# Fitting a nanobody to a putative HNH endonuclease

A phenylalanine in a loop of the target, a putative HNH endonuclease, marks this site, with the framework of a nanobody binder gathered around it. All structures and binding effects described here are computed, and none has been measured.

Target: MKKHTKIYMQHFDYCLDDVILCEYCNAVAVDIHHIEPRGMGGSKTKDFIANLVALCRSCHIKAEQNKEFNKKVKEIHLKNI

Starting nanobody: QVQLVETGGGLVQAGGSLRLSCAASGNISSTDGMGWFRQAPGKQRELVAAIYKKGSTEYADSVKGRFTISRDNTKGSVYLQMNSLKPEDTAVYYCAALSVYPDDDDADYWGRGTQVTVSS

Structure prediction before any mutation:
């Protein structure tokens, strides 16, 4: 399991068998999205909970392509942590 | 105008302790959390410790067990107790308010920084 996924699961007390839900739409999440990207090379300096949000595939694509949607996602996430 | 102001930095011998404080001047609407970041020359700025709106805390692996973040809810001040300091902890330490729209380059959410230098 990747380190940033462990950070996310530990913060929200997810067990390995749990289904993780998209914080925006409540569909099944497929990835842990970096709100501020790590950049090329995958720097770990961006692996902290305020920067990590679970998203479904469609919301993840939207967040990567649309800065305003990414900001909405961040707003929702900061209320949950 | 509101600013975050760091105090408590300085020069200390390896194994020593420092306590950093962060205070908001003026009327800042507190965000959903506050934290400490640090940047050494030639390196990217990294999270050191954060305390979130609901009270949970997060630490970089390199400081776990040595550093403790705390918050005075009545003042909105945030502190970083740094124990067992090592030369690799040498950096400029920045206080940050985590907000709805934090930006690493946004001066409104970052303090000016305080130098911590740990000599061997």

Numbering runs sequentially along each chain and follows no antibody scheme. At the start, the binder's Phe37, Leu47 and Glu58 surround that phenylalanine, target Phe48. In CDR2, Tyr52 lies against target Ile49, Ala50 and Ile81, while CDR3 rests Val100 on Glu75 in the target's C-terminal helix. Every mutation is in the binder.

## The CDR loops and the C-terminal helix

Trial 1 changes Ser99 to Ala and Pro102 to Ser, and predicted binding is far worse than that of the running best, here the starting design. Ser99 only grazes target Lys74 and Leu78, and Pro102 has no stable contact, yet the variant cannot be placed reliably. Losing a rigid proline may change the shape of CDR3.

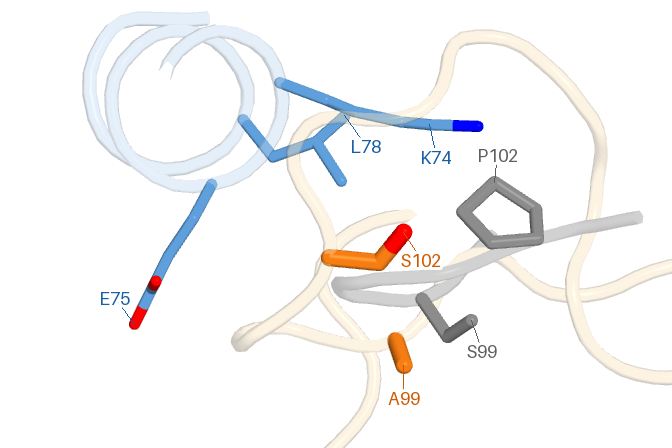
Ser99 to Ala and Pro102 to Ser on the earlier pose, with old side chains gray, new ones orange, and target Lys74, Glu75 and Leu78 blue. In every panel, a dashed line is a polar contact in that particular model; the text counts only contacts that most of the models share.

In trial 2, Tyr52 to Thr, the modelled variant seems to bind far less strongly than the running best. The tyrosine covers target Ile49, Ala50 and Ile81, and without it no dependable pose emerges. Threonine is probably too short to span this hydrophobic patch.

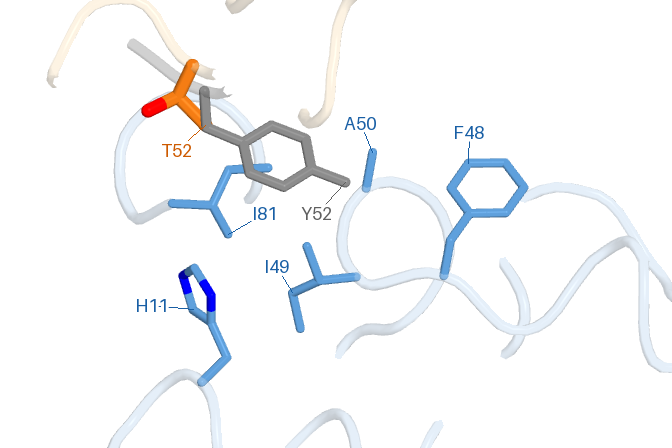
Tyr52 to Thr on the earlier pose, near target Ile49, Ala50 and Ile81.

Trial 3 combines Ser29 to Asp, Asp32 to Arg, Ser99 to Thr and Asp104 to Gly, and according to the prediction it binds worse than the running best. Of the original residues, only Asp32 and Ser99 brush the target, both at Leu78. The new pose is uncertain, and the contacts do not explain the loss.

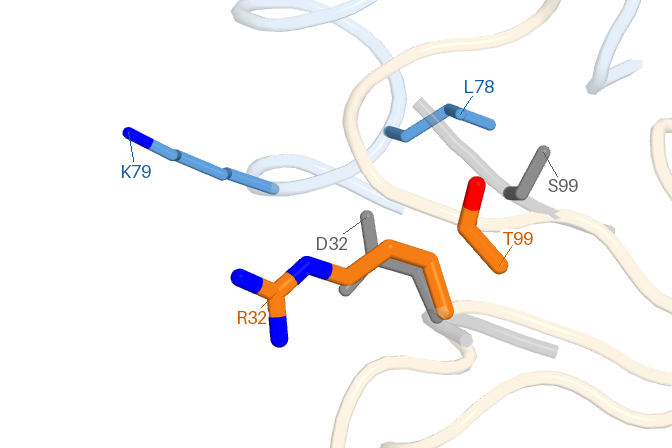
Asp32 to Arg and Ser99 to Thr on the earlier pose, beside target Leu78 and Lys79.

Trial 4 pairs Ser56 to Lys with Asp106 to Pro, which in silico should lower affinity sharply. Ser56 skims target His11 and Ile81, while Asp106 has no regular partner. With no trustworthy pose for the variant, neither mutation can be singled out.

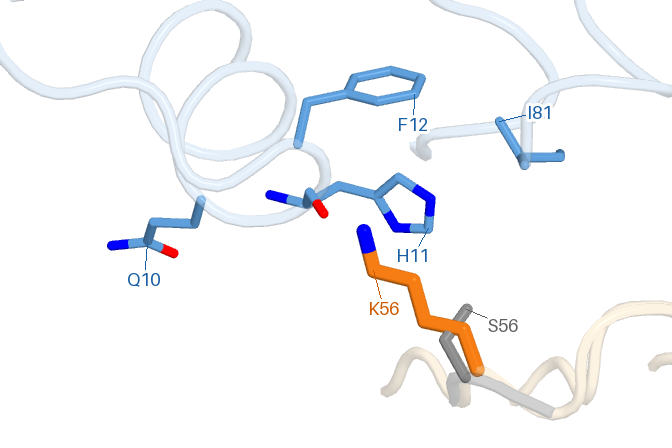
Ser56 to Lys on the earlier pose, near target His11 and Ile81.

Leu98 to Met and Asp104 to Tyr, in trial 5, appear detrimental to predicted binding. Leu98 just reaches target Ala50, and Asp104 makes no lasting contact. The variant's placement is unresolved, leaving the cause unclear, and the starting design remains the running best.

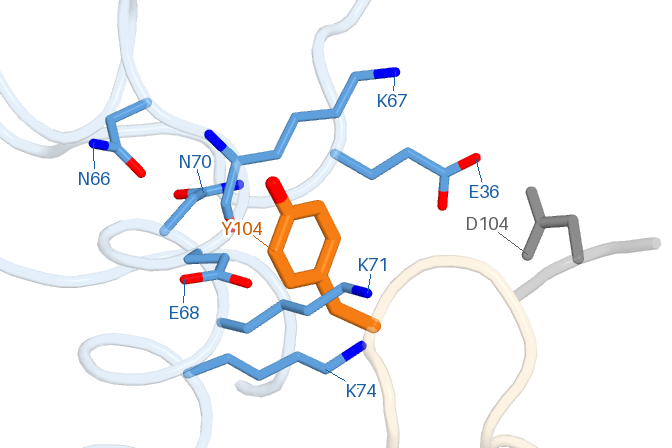
Asp104 to Tyr on the earlier pose, with target residues including Glu68, Lys71 and Lys74.

## CDR2 at target His11 and Asp13

Trial 6 changes Ser56 to Lys and Tyr101 to Gln, and computed binding is better than that of the running best. Where serine hardly touched, Lys56 lies along target His11, hydrogen-bonds to its backbone and forms a salt bridge with target Asp13. Gln101, like the tyrosine, only grazes target Lys71. Elsewhere, target Lys79 gains a salt bridge with binder Asp32 but also nears the like charge of binder Lys53.

Both mutations are carried forward. Lysine's reach and charge offer a plausible explanation, but the same mutation was part of trial 4, so its company evidently matters.

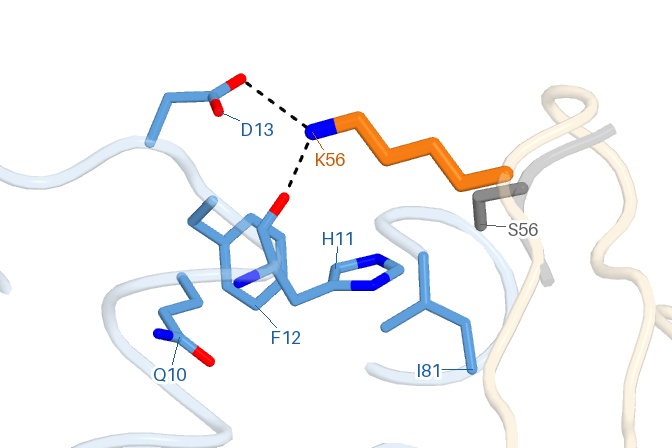
Ser56 to Lys beside target His11, Asp13 and Ile81.

With Lys56 to Ser and Ser99 to Pro, the trial 7 variant is expected to bind far less strongly than the running best. It gives up the lysine that reaches target Asp13, and puts proline where the Ser99 backbone now hydrogen-bonds to target Lys74. Either could account for the lack of a settled pose.

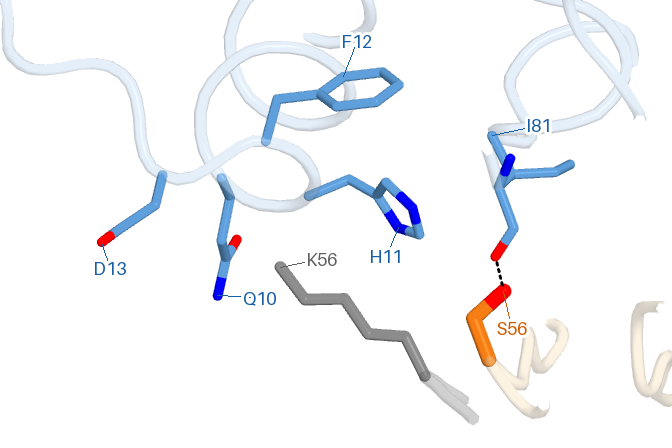
Lys56 to Ser beside target His11 and Asp13.

## Around target Phe48 and Ala50

Trial 8 is Leu98 to Phe alone, and the prediction has it binding better than the running best. Leucine leans on target Leu78, whereas the larger ring reaches target Phe48 and Ala50. That hydrophobic packing apparently outweighs losing the salt bridge from binder Asp32 to target Lys79 and a hydrogen bond from binder Gln44 to target Thr45. Binder Lys53 also no longer crowds target Lys79, which may help. Phe98 is kept.

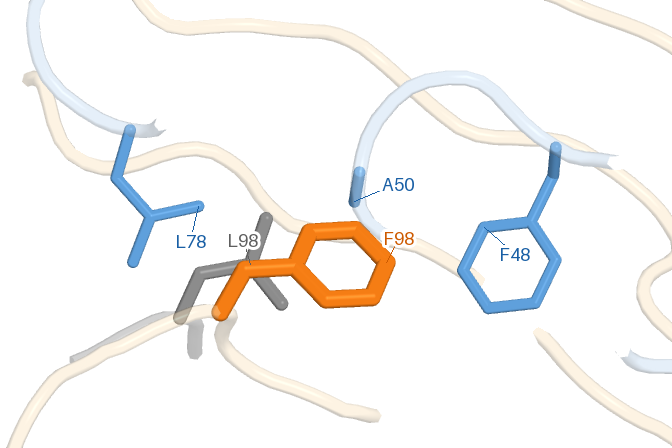
Leu98 to Phe among target Phe48, Ala50 and Leu78.

In silico, Lys56 to Leu in trial 9 should lower affinity greatly. Leucine can supply neither the hydrogen bond to target His11 nor the salt bridge with Asp13, and no reliable pose is found. This single mutation is the cleanest evidence that the lysine matters, probably through its charged tip.

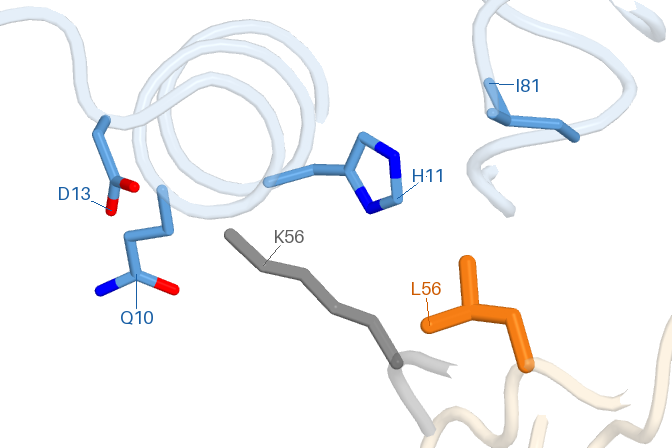
Lys56 to Leu near target His11, Asp13 and Ile81.

Tyr52 to Arg, in trial 10, appears highly detrimental to modelled binding. The ring by now contacts target His11 as well as Ile49, Ala50 and Ile81, while the arginine variant has no convincing placement. Arginine has the length that threonine lacked, but its charge presumably suits this largely nonpolar surface poorly.

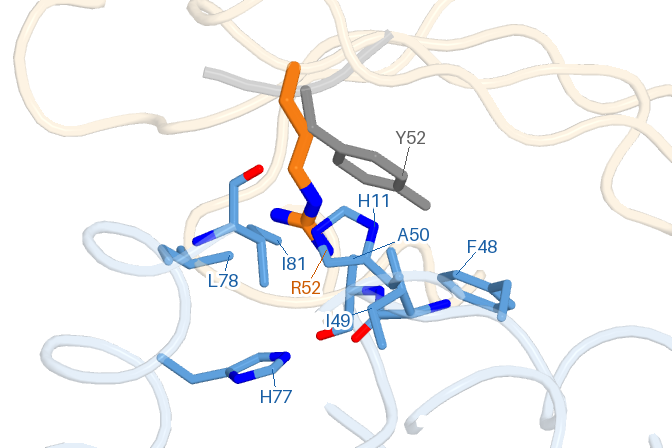
Tyr52 to Arg on the earlier pose, facing target His11, Ile49, Ala50 and Ile81.

## Along the helix from target Lys71 to the C-terminus

Trial 11 brings Thr31 to Ile, Asp32 to Tyr, Asp105 to Gly and Asp106 to Pro, and predicted binding is better than that of the running best. The pose shifts. The salt bridges from Asp105 and Asp106 to target Arg38 go, and Pro106 settles against target Lys71, Lys74 and Glu75. Tyr32, unlike the aspartate, rests on target Leu78 and Lys79. Gly105 skims target Lys71, and position 31 still has no stable contact.

Binder Val100 gains target Leu78 and Lys79, and binder Gln44 hydrogen-bonds to target Ser43. In exchange, binder Tyr52 leaves target Ala50, and the hydrogen bonds from binder Lys56 and Ser99 lapse. Broader packing along the helix may explain the gain, though no mutation is isolated. All four are carried forward.

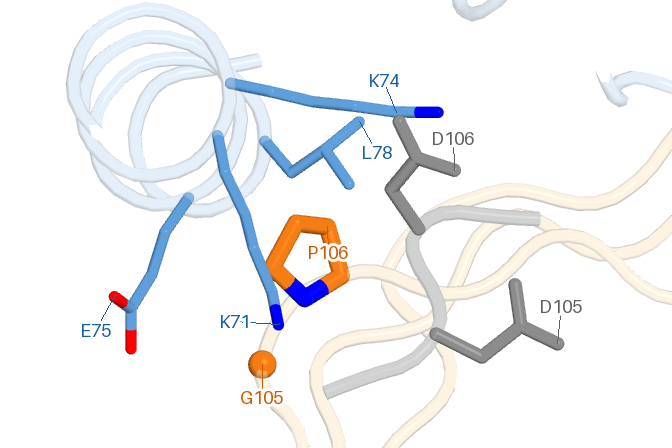
Asp106 to Pro and Asp105 to Gly near target Lys71, Lys74 and Glu75, with the old binder laid onto the new pose.

Trial 12, Lys56 to Glu with Asp108 to Ile, seems in the model to bind far less strongly than the running best. Glu56 still lies on target His11 but puts a negative charge beside Asp13. Ile108 trades a salt bridge with target Lys74 for packing on target Pro37 and Met40 and a backbone hydrogen bond with Arg38. New contacts elsewhere, including a salt bridge from binder Asp104 to target Arg38, apparently cannot repay the lost charge pairs.

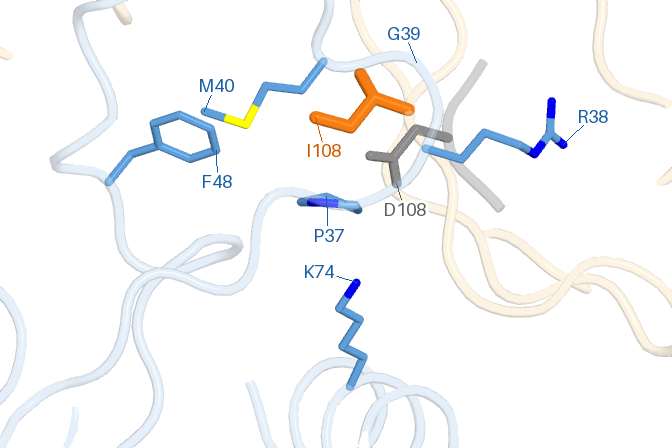
Asp108 to Ile with target Pro37, Arg38, Met40 and Lys74.

Trial 13 changes Lys54 to Ser and Pro106 to Asn, and is predicted to bind far worse than the running best. Lys54 covers target Asn80 and Ile81, and Pro106 sits on the helix. Small polar replacements could weaken both patches, but the pose is too uncertain to tell.

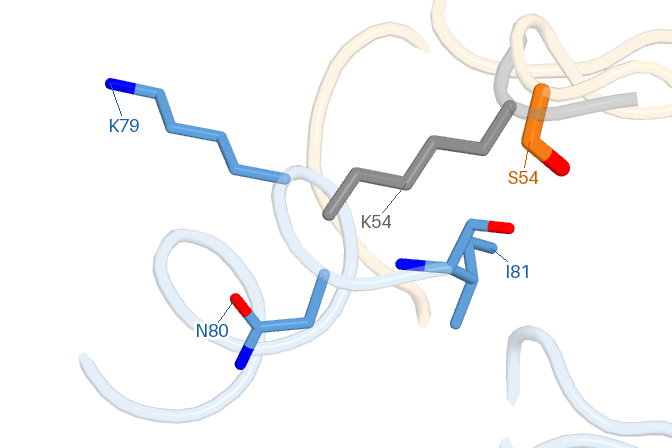
Lys54 to Ser on the earlier pose, by target Lys79, Asn80 and Ile81.

Tyr52 to Trp and Asp104 to Tyr, in trial 14, are computed to lower affinity steeply. Tryptophan keeps target Ile49 and Ile81 and gains Ala50, but loses His11. Tyr104 drops the aspartate's backbone hydrogen bond to target Lys71. Binder Lys56 regains its hydrogen bond, and binder Val100 swaps target Lys79 for Lys74. These modest exchanges hardly explain so large a loss.

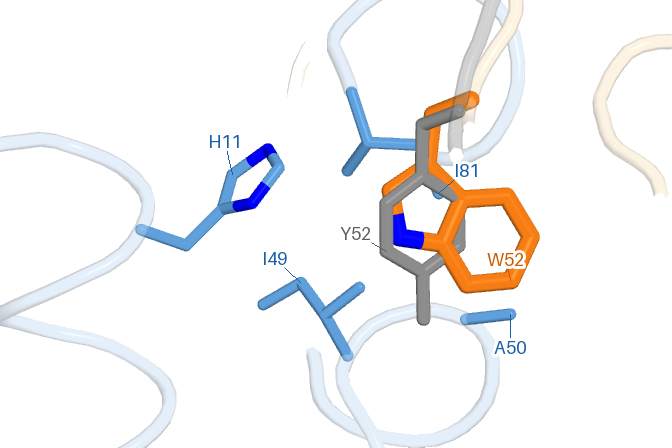
Tyr52 to Trp against target His11, Ile49, Ala50 and Ile81.

In trial 15, Pro106 to Arg with Asp108 to Thr appears very damaging to predicted binding. The proline's packing and the salt bridge from Asp108 to target Lys74 are both removed, and no clear pose remains. An arginine near target Lys71 and Lys74 may also be repelled.

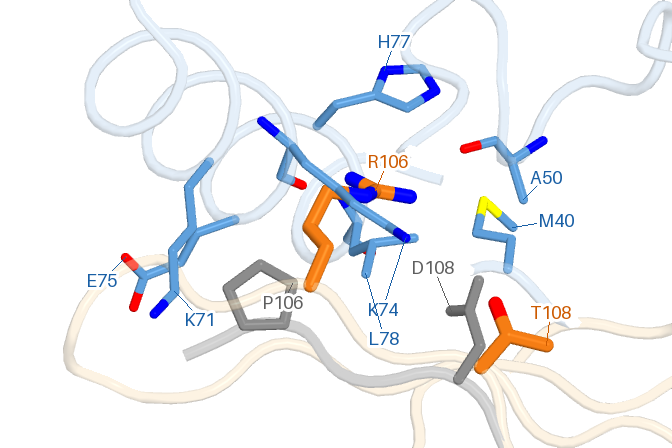
Pro106 to Arg and Asp108 to Thr on the earlier pose, near target Lys71, Lys74 and Glu75.

## CDR3 and the hydrophobic centre

Trial 16 changes Ser99 to Val and Ala107 to Ser, and modelled binding is better than that of the running best. Position 99 only brushes target Leu78 before and after, position 107 has no steady partner, and binder Asp104 loses its hydrogen bond to target Lys71. The contacts do not explain the gain, which might come from loop shape. Both mutations are kept.

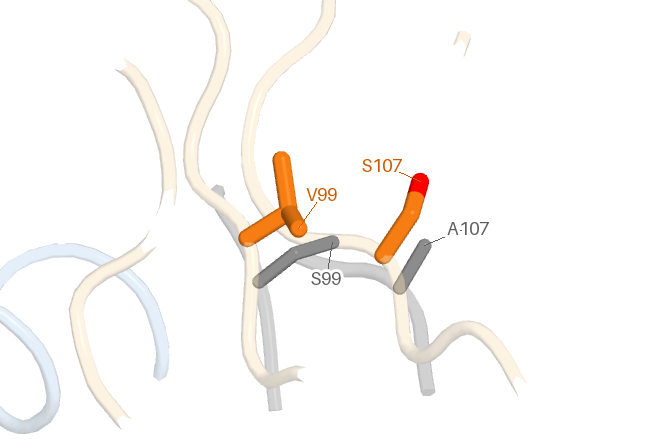
Ser99 to Val and Ala107 to Ser, with no target residue near enough to draw.

Trial 17, Tyr52 to Phe with Phe98 to Glu, is expected to bind far less strongly than the running best. Phe98 now contacts target Phe48, Ala50 and Leu78, an unwelcoming place for a carboxylate. The pose is unresolved, however, and losing the Tyr52 hydroxyl may contribute too.

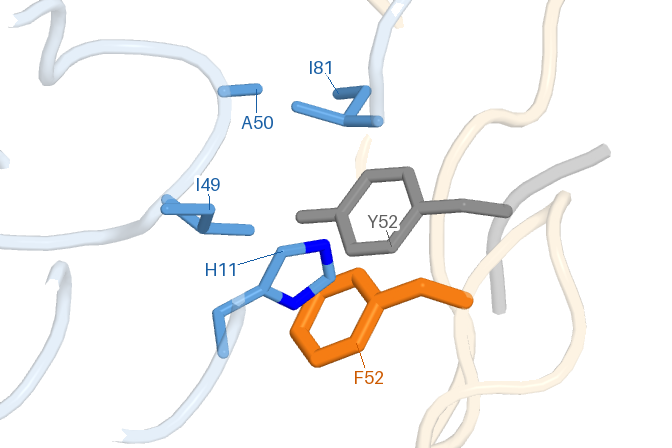
Tyr52 to Phe beside target His11, Ile49, Ala50 and Ile81.

Trial 18 combines Lys56 to Ala, Phe98 to Thr, Val99 to Trp and Asp108 to Leu, and by the prediction it binds far worse than the running best. It removes the partners of target Asp13 and Lys74, takes the ring off target Phe48 and adds bulk near target Leu78. The variant has no reliable pose, and any of these could be responsible.

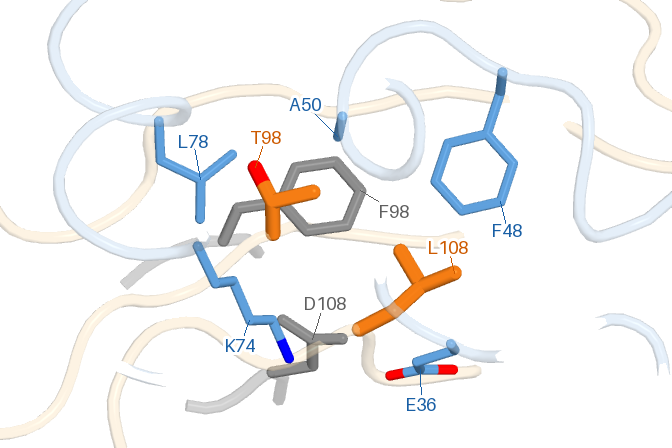
Phe98 to Thr and Asp108 to Leu with target Phe48, Ala50, Lys74 and Leu78.

In silico, Pro106 to Met in trial 19 should lower affinity. Proline presses on target Lys71, Lys74 and Glu75, whereas methionine holds no steady contact, and binder Val100 slips off target Lys79. Proline's compact, rigid ring probably helps seat the loop, and it stays.

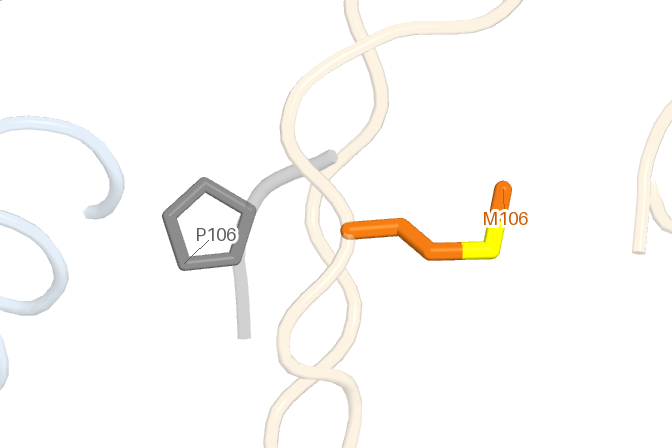
Pro106 to Met, with the old binder laid onto the new pose and no target residue near enough to draw.

## The whole interface

The best design overall is that of trial 16, with a confidently modelled interface and far better predicted binding than the start. It carries Ile31, Tyr32, Lys56, Phe98, Val99, Gln101, Gly105, Pro106 and Ser107.

Final nanobody: QVQLVETGGGLVQAGGSLRLSCAASGNISSIYGMGWFRQAPGKQRELVAAIYKKGKTEYADSVKGRFTISRDNTKGSVYLQMNSLKPEDTAVYYCAAFVVQPDDGPSDYWGRGTQVTVSS

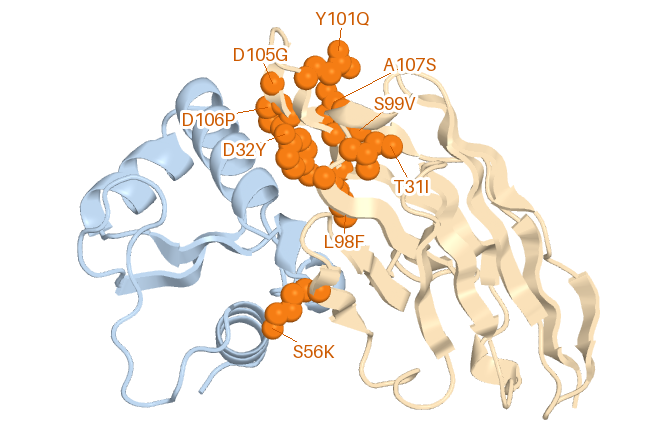
The final complex, with the target pale blue, the binder pale orange and side chains that differ from the start as orange spheres.

The predictions favor an aromatic centre, with binder Tyr52 on target His11, Ile49, Ala50 and Ile81, and binder Phe98 joining the unchanged framework around target Phe48. Along the helix they favor proline at binder position 106, accompanied by packing from Tyr32, Val100 and Lys54, whose separate contributions are untested. At the edges they favor complementary charges: binder Lys56 for target Asp13 and, less certainly, binder Asp108 for target Lys74.

They disfavor a short or charged side chain at binder position 52, loss of the lysine at 56 and a flexible replacement for Pro106. On the evidence of combined mutations only, they also disfavor polar residues at 98 and uncharged ones at 108. Context matters throughout, since Lys56 and Pro106 fare badly together on the starting design, yet both belong to the best one.